Student: How does a small protein grip a surface made mostly of strands, where glycines with no side chain lie among hydrophobic residues and long, charged ones? That is the problem at this site on a cysteine dioxygenase family protein from a Planctomycetota bacterium.

The target is: MEYTLEKFIEDSRMAAAEYPEFPDVVSVLAPKMMKLLQGSRDFLKPEHFNDDPHHYARNAVFVCPEDGISLFTMVWNPGQWTPVHDHGTWGVVGVVKGALEERNFIRIDDRSKDDEGIVLKRGGVSILHENSVTTFVPNPDHIHKTGVPDTREQTVTLHLYGREMNDYYCYNVATGRRAHVQVSYRDTSVSGT

The starting minibinder, 63 residues long, is: MRYRVKAYLFRDDGNFRVIFIFYDDDGDDMPPFLISFYFSDPVNIEELLEEFFRAFEEWFEEF

In silico complex, binder last:
């Protein structure tokens, strides 16, 4: 019995359409990401493993044109980390190879201003190992940085998002400010040719 | 040490699920922070815990 990328795309779109609450969406999709990981080497192409010497790499697997639901591989060399950021939507993350560390923040200021006066406390931490899945939803935020320490090996992860991930907010912990940033990914989608 | 974690391990429909609840030991008004993750193979449970404890110490001992 084979669980395909095409079936995963369909299940992801159906879950997002059926469940108005993000926690329900990610709860349905976490076990499906587990199944997708078991066959990930069958549908991932060499370009989905491309790295970058200066920055973690983001390679599109599919981006749905109607609703923006999107799946990326990310390739992390030792010492590569994201900025402190949030996504503004739900996510489901699985590890193809290696292990990904997540360091979380909790916004504790009064939110009287959106983009400044931001006070962040350290939240939880985790290491997501090969063939494991985690989820997140904004509540009202999900602010984190993720990466691979210098002492560990190259890591490859799959990231399913509730929207096209070509922008997000980055947080500066020391200044208490955030900025909206544009981010890019390699157009390596398998969906439409 | 100011931060604590409770960990709950479940077997959930052919997979294992872990819920971590991080909280402030001093009783401040900071809400608990939950992380949930799933895995299918329990191999390397000891290694997983060792790596988690290193990450926990690094993240919270900086305070």
């Amino acid at each position: 019995m084979e669980y395909t990328l095409e079936k995963f795309i369909e299940d992801s779109r159906m879950a997002a359409a059926e469940y108005p609450e993000f926690p329900d969406v990610v709860s349905v999709l976490a076990p499906k990401m587990m199944k997708l990981l078991q066959g990930s080497r069958d549908f991932l192409k060499p370009e989905h493993f491309n790295d970058d010497p200066h920055h973690y790499a983001r390679n599109a697997v599919f981006v749905c044109p109607e609703d923006g639901i999107s799946l990326f591989t990310m390739v992390w060399n030792p010492g590569q980390w994201t900025p402190v950021h949030d996504h503004g939507t739900w996510g489901v993350v699985g590890v193809v190879k290696g292990a990904l560390e997540e360091r979380n923040f909790i916004r504790i200021d009064d939110r009287s201003k959106d983009d400044e006066g931001i006070v962040l406390k350290r939240g939880g931490v985790s290491i997501l190992h090969e063939n494991s899945v985690t989820t997140f939803v904004p509540n009202p935020d999900h602010i984190h940085k993720t990466g691979v320490p210098d002492t560990r090996e190259q890591t490859v992860t799959l990231h399913l998002y509730g929207r096209e991930m070509n922008d997000y907010y980055c947080y500066n912990v020391a200044t208490g400010r955030r900025a909206h940033v544009q981010v890019s990914y390699r157009d390596t989608s398998v969906s439409g040719t | 040490m100011r931060y604590r974690v409770k960990a709950y391990l479940f077997r959930d429909d052919g997979n294992f699920r872990v819920i971590f609840i991080f909280y402030d030991d001093d009783g401040d008004d900071m809400p608990p922070f939950l992380i949930s993750f799933y895995f299918s193979d329990p191999v390397n449970i000891e290694e997983l815990l060792e790596e988690f404890f290193r990450a926990f110490e690094e993240w919270f001992e900086e305070f």

Tutor: The binder lays its third strand against the target's Val133 and Thr134, and its helix across the target's Arg122 to His129. Every structure and outcome here is computed, and none has been confirmed by experiment. Each mutant is built from and compared with the incumbent, the best design so far.

Student: Would the binder replacements F22D, D28E and F33Y tighten or loosen the grip on the target?

Tutor: Loosen it greatly, by prediction. Binder Phe22 rests on the target's Gly124 and Val125, and binder Phe33 covers target Asn104, Ile106, Gly123 and Gly124, while loop residue Asp28 only grazes target Lys121. The mutant has no reliable placement. A charge at position 22 may suit that nonpolar patch poorly, but the three effects can't be separated.

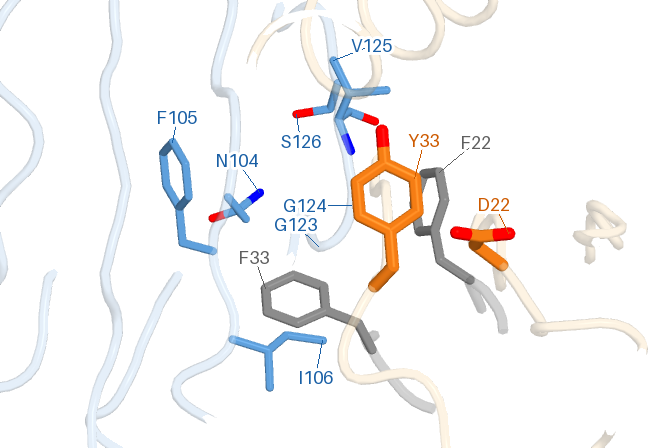
F33Y and F22D overlaid on the earlier pose near target Asn104, Ile106 and Gly123 to Val125, with old side chains gray, new ones orange and target residues blue. The close-ups each come from a single predicted structure, whose polar contacts are dashed; the description keeps to bonds found in a majority of the models.

Student: What consequence do F22Y and F39W have for binding?

Tutor: Predicted binding becomes much weaker. Binder Phe22 lies against target Gly124 and Val125, and binder Phe39, in the third strand, against target Ser132. Both replacements stay aromatic but add bulk and a polar group. They may not fit, though the mutant's pose is too uncertain to tell.

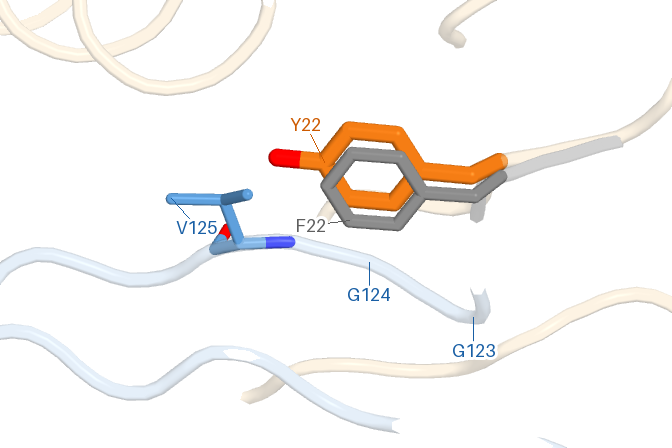
F22Y beside target Gly123, Gly124 and Val125.

Student: Would S36G likely compromise the binder's hold?

Tutor: Yes, the modelled hold suffers badly. Binder Ser36 makes a backbone hydrogen bond to target Thr134, and with glycine no dependable pose emerges. Glycine can make the same backbone bond, so I infer that its flexibility unsettles the third strand.

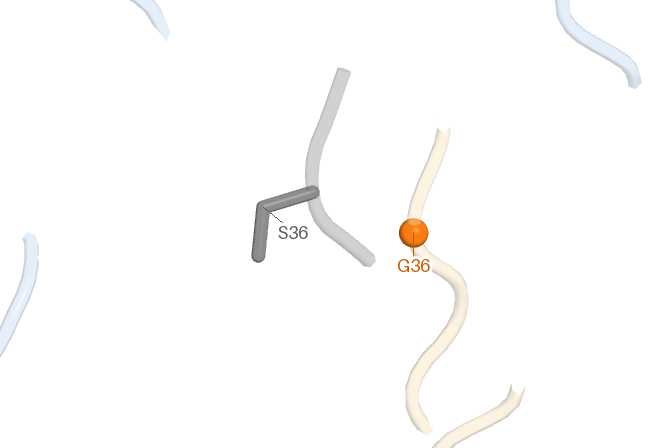
S36G, with no target residue near enough to be drawn.

Student: Up, down or flat: binding after F56I and F60M?

Tutor: Far down, in the prediction. These binder helix phenylalanines meet target Val125 and Gly123 respectively, and the mutant can't be placed with confidence. Isoleucine's branching is less comfortable in a helix, which might contribute, but neither replacement is isolated. The starting design remains the incumbent.

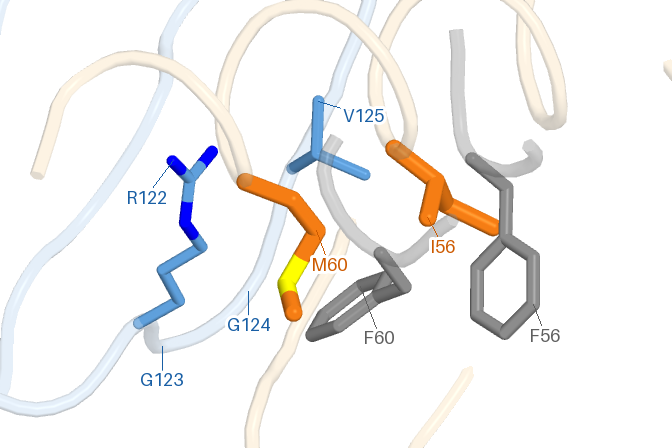
F56I and F60M overlaid on the earlier pose, beside target Arg122 to Val125.

Student: Does the F37N mutant still hold on as well as before?

Tutor: Yes, and it is predicted to hold better. In the binder's third strand, Phe37 lies on target Leu128 and Thr134, whereas Asn37 hydrogen-bonds to that threonine. Binder Ser36 gains a backbone-to-backbone bond with target Thr135, although binder Ile35 loses its packing on target Gly124 to Ser126. A smaller, polar side chain may let the strands pair more closely. This becomes the incumbent.

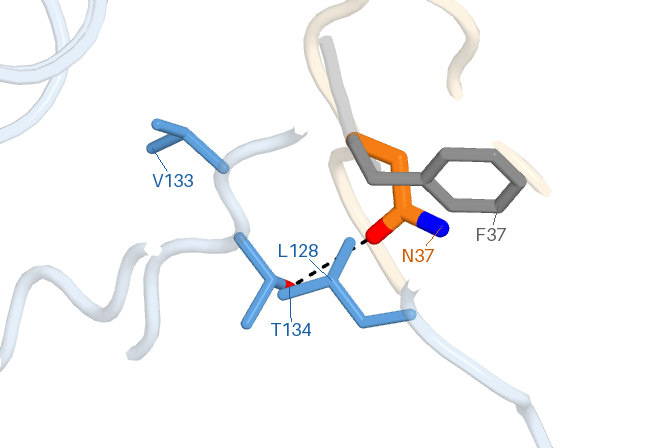
F37N beside target Leu128, Val133 and Thr134.

Student: Would L34E tighten or loosen the grip?

Tutor: Likely neither, as computed. Binder position 34 is in the third strand, but neither leucine nor glutamate touches the target steadily there. Binder Phe63 loses contact with target Phe105 and Val173 at no evident cost. The incumbent stays.

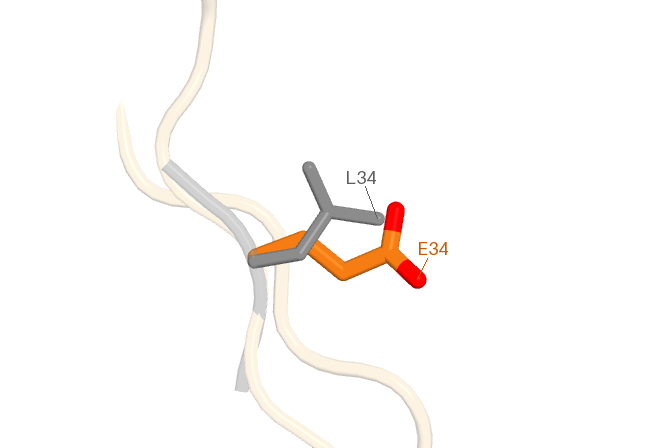
L34E, with no target residue within drawing distance.

Student: What does F56E do to binding?

Tutor: Predicted binding is about unchanged. Binder Phe56 now lies against target Arg122, Gly124 and Val125, with a backbone hydrogen bond to the arginine. Glutamate keeps only the Val125 contact, perhaps through its nonpolar stem. The contacts don't explain why the losses cost so little. Phenylalanine is retained.

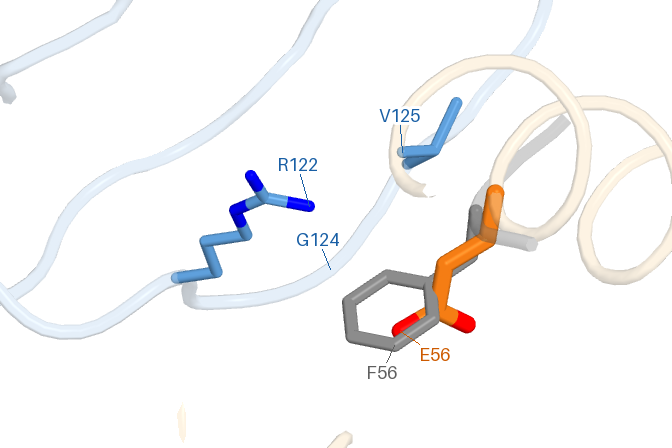
F56E beside target Arg122, Gly124 and Val125.

Student: Would M30L with F63E likely compromise the hold?

Tutor: Yes, severely, according to the prediction. The binder's terminal Phe63 nestles among target Phe105, Leu120, Lys121, Arg122 and Val173, while glutamate reaches only Arg122. At binder loop position 30, leucine trades methionine's contact with target Ile106 for Ile108 and Lys121. Binder Phe52 and Phe56 also lose contacts, so the helix may sit less well, through either replacement.

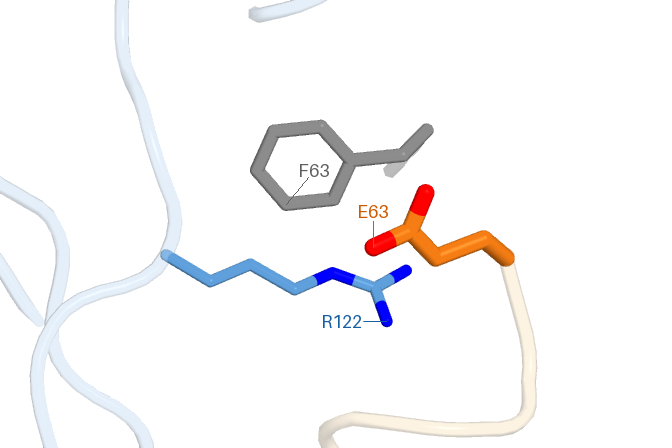
F63E near target Arg122, with the old binder overlaid on the new pose.

Student: Is binding up, down or flat after W59E?

Tutor: Down, as modelled. From the binder's helix, Trp59 spreads over target Arg103, Phe105, Arg122 and Val125, and makes a backbone hydrogen bond to Arg122. Glutamate merely brushes Arg103. Opposite charge apparently can't substitute for a broad ring lying against arginines and hydrophobic side chains.

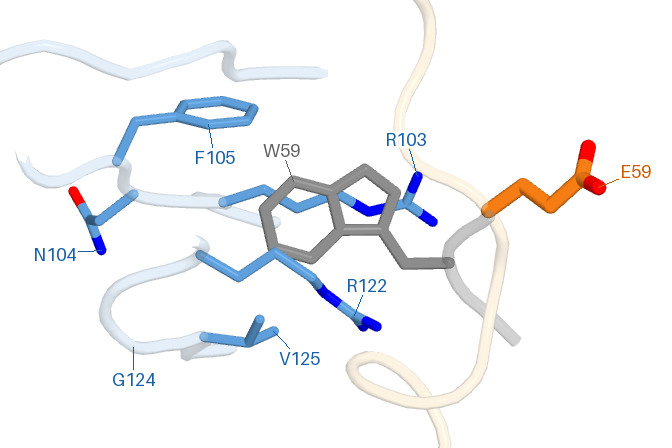
W59E among target Arg103, Phe105, Arg122 and Val125.

Student: Does the F33E mutant hold on as well as the incumbent?

Tutor: Yes, about as well, by prediction. Binder Phe33 contacts target Asn104, Ile106, Gly123 and His142. Glutamate gives up His142 but hydrogen-bonds to target Asn104 and the Gly124 backbone. Polar bonds seem to compensate for the ring, but the replacement isn't carried forward.

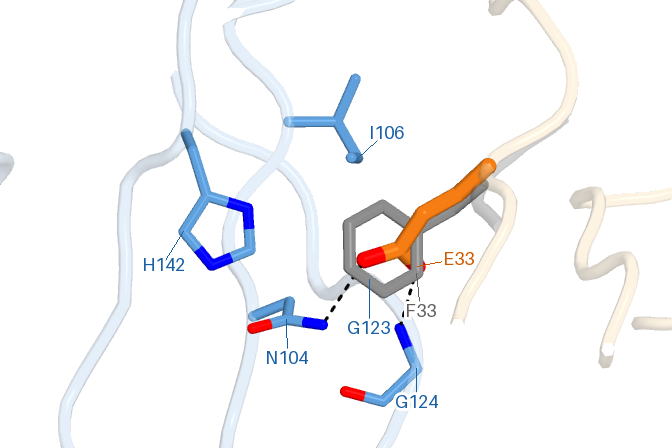
F33E beside target Asn104, Ile106, Gly123, Gly124 and His142.

Student: Would R17M make the grip tighter or looser?

Tutor: Neither is expected. Arg17, in the binder's second strand, only skims target Ser27, and methionine finds no lasting contact, which suggests a peripheral position. The backbone bond from binder Ser36 to target Thr135 disappears without a clear penalty. The incumbent stands.

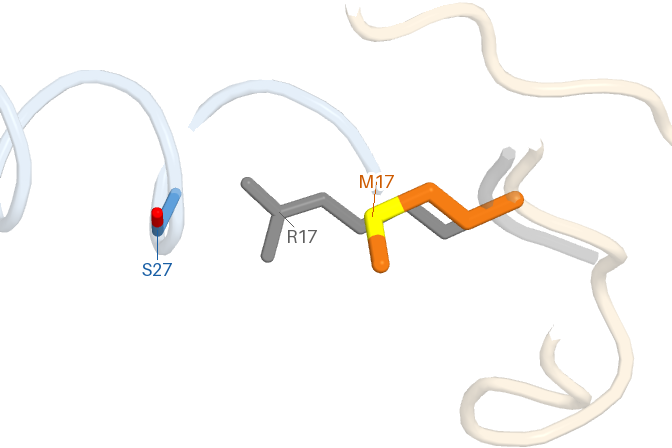
R17M near target Ser27.

Student: What consequence do E51Q and E62L have?

Tutor: Computed binding becomes weaker. In the binder's helix, Gln51 keeps glutamate's hydrogen bond to target His129 but loses the packing against it and Ile127. Binder Glu62, just past the helix, touches target Phe105 and Val173 and forms a salt bridge with Lys145, whereas leucine hardly reaches target Arg103. Lost charge or lost packing at either position could be responsible.

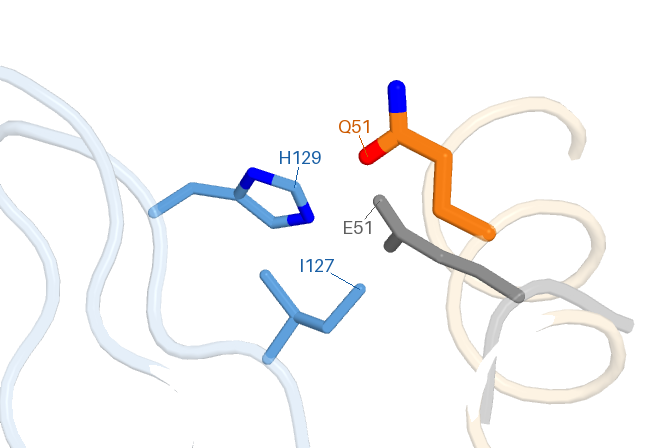
E51Q beside target Ile127 and His129.

Student: Are Y38K and A55K likely to compromise the hold?

Tutor: Yes, the predicted loss is large. Binder Tyr38 leans on the target's helical Ala30 and Met34 and on Val133, with which it also pairs backbones. Binder Ala55 faces target Val125 from the helix. The mutant has no trustworthy pose. Each lysine would bring a long, charged side chain to a hydrophobic contact, so either could do the damage.

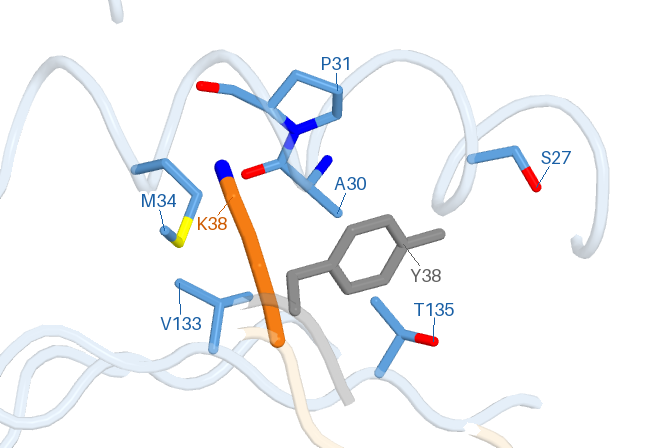
Y38K overlaid on the earlier pose, near target Ala30, Pro31, Met34 and Val133.

Student: Up, down or flat with F56A?

Tutor: Down, by prediction. Binder Phe56 spans target Arg122, Gly124 and Val125, while alanine scarcely reaches the valine, and binder Phe52 loses that valine too. Since glutamate at 56 keeps its Val125 contact and is tolerated, reach may matter more than aromaticity.

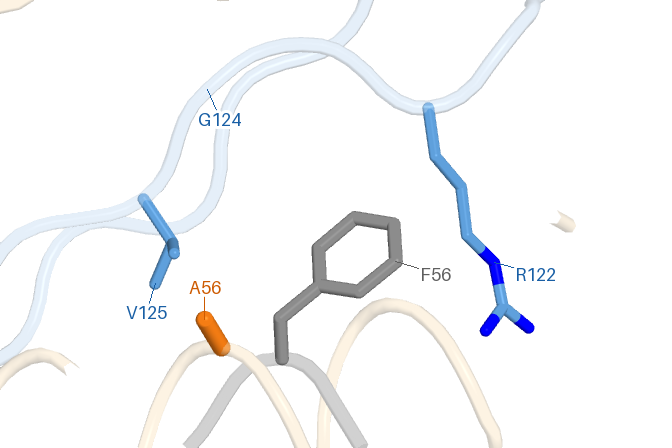
F56A beside target Arg122, Gly124 and Val125.

Student: Does the mutant with N15F and F33L still hold on as well?

Tutor: Yes, and better still, as modelled. In the binder's second strand, Asn15 touches target Met34, and phenylalanine extends that contact to target Pro31, plausibly a good match for this nonpolar helix surface. Binder Leu33 keeps target Asn104 and Gly123 but drops Ile106 and His142. Neither earns the credit alone, and both enter the incumbent.

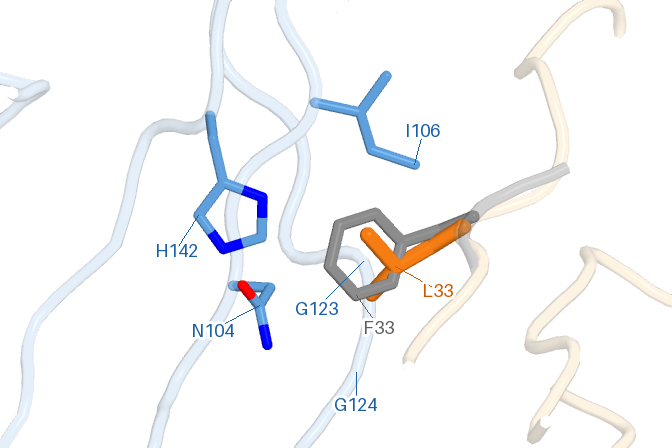
F33L near target Asn104, Ile106, Gly123 and His142.

Student: On this incumbent, would W59E tighten or loosen the grip?

Tutor: Loosen it sharply, the prediction says. Binder Trp59's contacts with target Arg103, Phe105, Arg122 and Val125 again shrink to a glancing touch on Arg103. Binder Glu51 also loses its salt bridge with target Arg152, which may add to the cost.

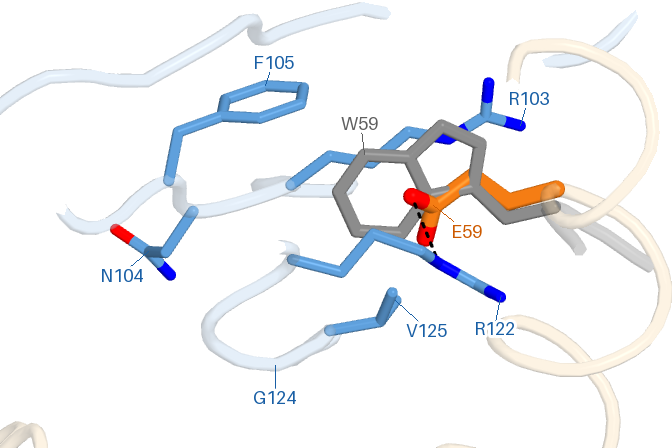
W59E amid target Arg103, Phe105, Arg122 and Val125.

Student: What follows for binding from Y3L, I35V and F60Q?

Tutor: Predicted binding becomes stronger. In the binder's first strand, Leu3 settles onto target Gly123, which tyrosine only grazes. Binder position 35 stays in marginal contact with target Asn104, Ser126 and Thr134. Binder Gln60 hydrogen-bonds to target Arg122, which phenylalanine hardly meets. An amide oxygen suits arginine, but the gain belongs to the three together, and all are carried forward.

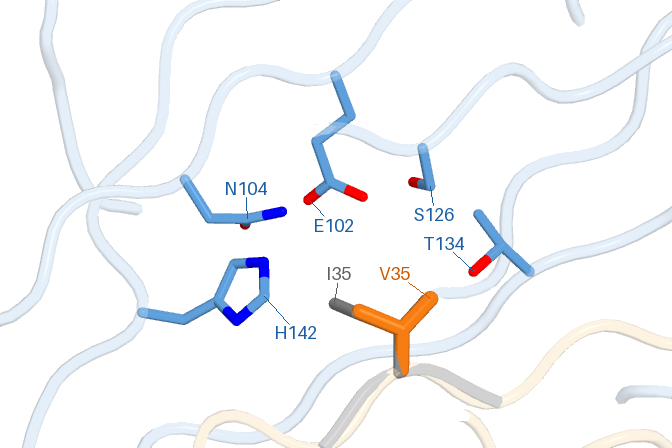
I35V near target Asn104, Ser126 and Thr134.

Student: Would D24E, F39T and F56L likely compromise the hold?

Tutor: Yes, a weaker hold is expected. Binder Glu24 preserves aspartate's salt bridge to target Lys121, and binder Thr39 exchanges ring packing on target Ser132 for a hydrogen bond. Binder Leu56 keeps target Val125 but loses Arg122 and Gly124. The backbone bond to target Thr135 and the salt bridge to target Arg152 also go. Several small losses may add up, with no single replacement clearly at fault.

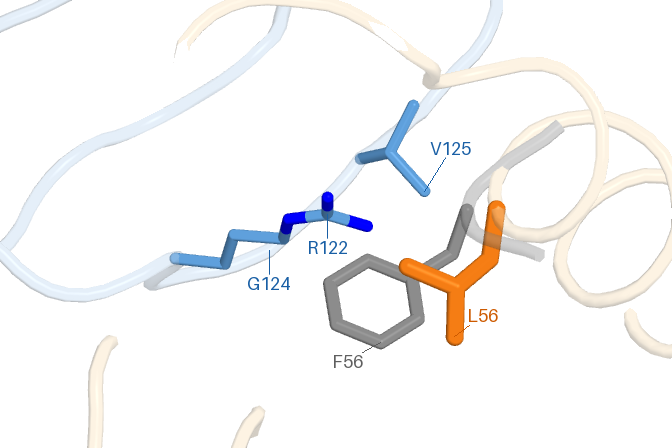
F56L beside target Arg122, Gly124 and Val125.

Student: Which design comes out best overall?

Tutor: The one carrying Y3L, N15F, F33L, I35V, F37N and F60Q. It is predicted to bind far better than the start, with a confidently modelled interface.

Its sequence is: MRLRVKAYLFRDDGFFRVIFIFYDDDGDDMPPLLVSNYFSDPVNIEELLEEFFRAFEEWQEEF

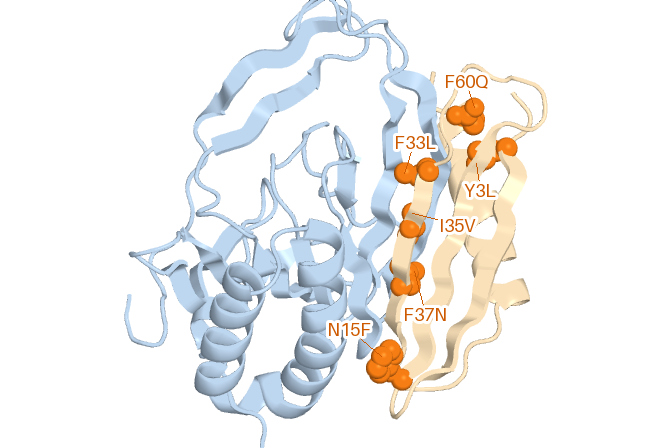
The whole final complex, with the target pale blue, the binder pale orange and side chains that differ from the start as orange spheres.

Student: So what does this target want from a binder?

Tutor: The predictions favor a binder strand paired with target Val133 to Thr135, carrying serine at 36, a hydrogen-bonding asparagine at 37, and Tyr38 against the target's helix. On the binder's helix they favor the broad ring of Trp59 by target Arg103, Phe105 and Arg122, and a side chain at 56 long enough to reach target Val125.

With support only from combined replacements, they also favor hydrophobic binder residues at 3 and 15, valine at 35 and glutamine at 60, along with keeping Phe22, Phe39, Ala55 and the glutamates at 51 and 62. Binder positions 17, 33 and 34 appear more forgiving.

They argue against glycine at binder position 36, alanine at 56 and glutamate at 59, and less certainly against charges at 22, 38, 55 and 63. Polar groups are favored where they find a hydrogen-bonding partner, but a nearby arginine is no reason to trade a well-packed ring for an acid.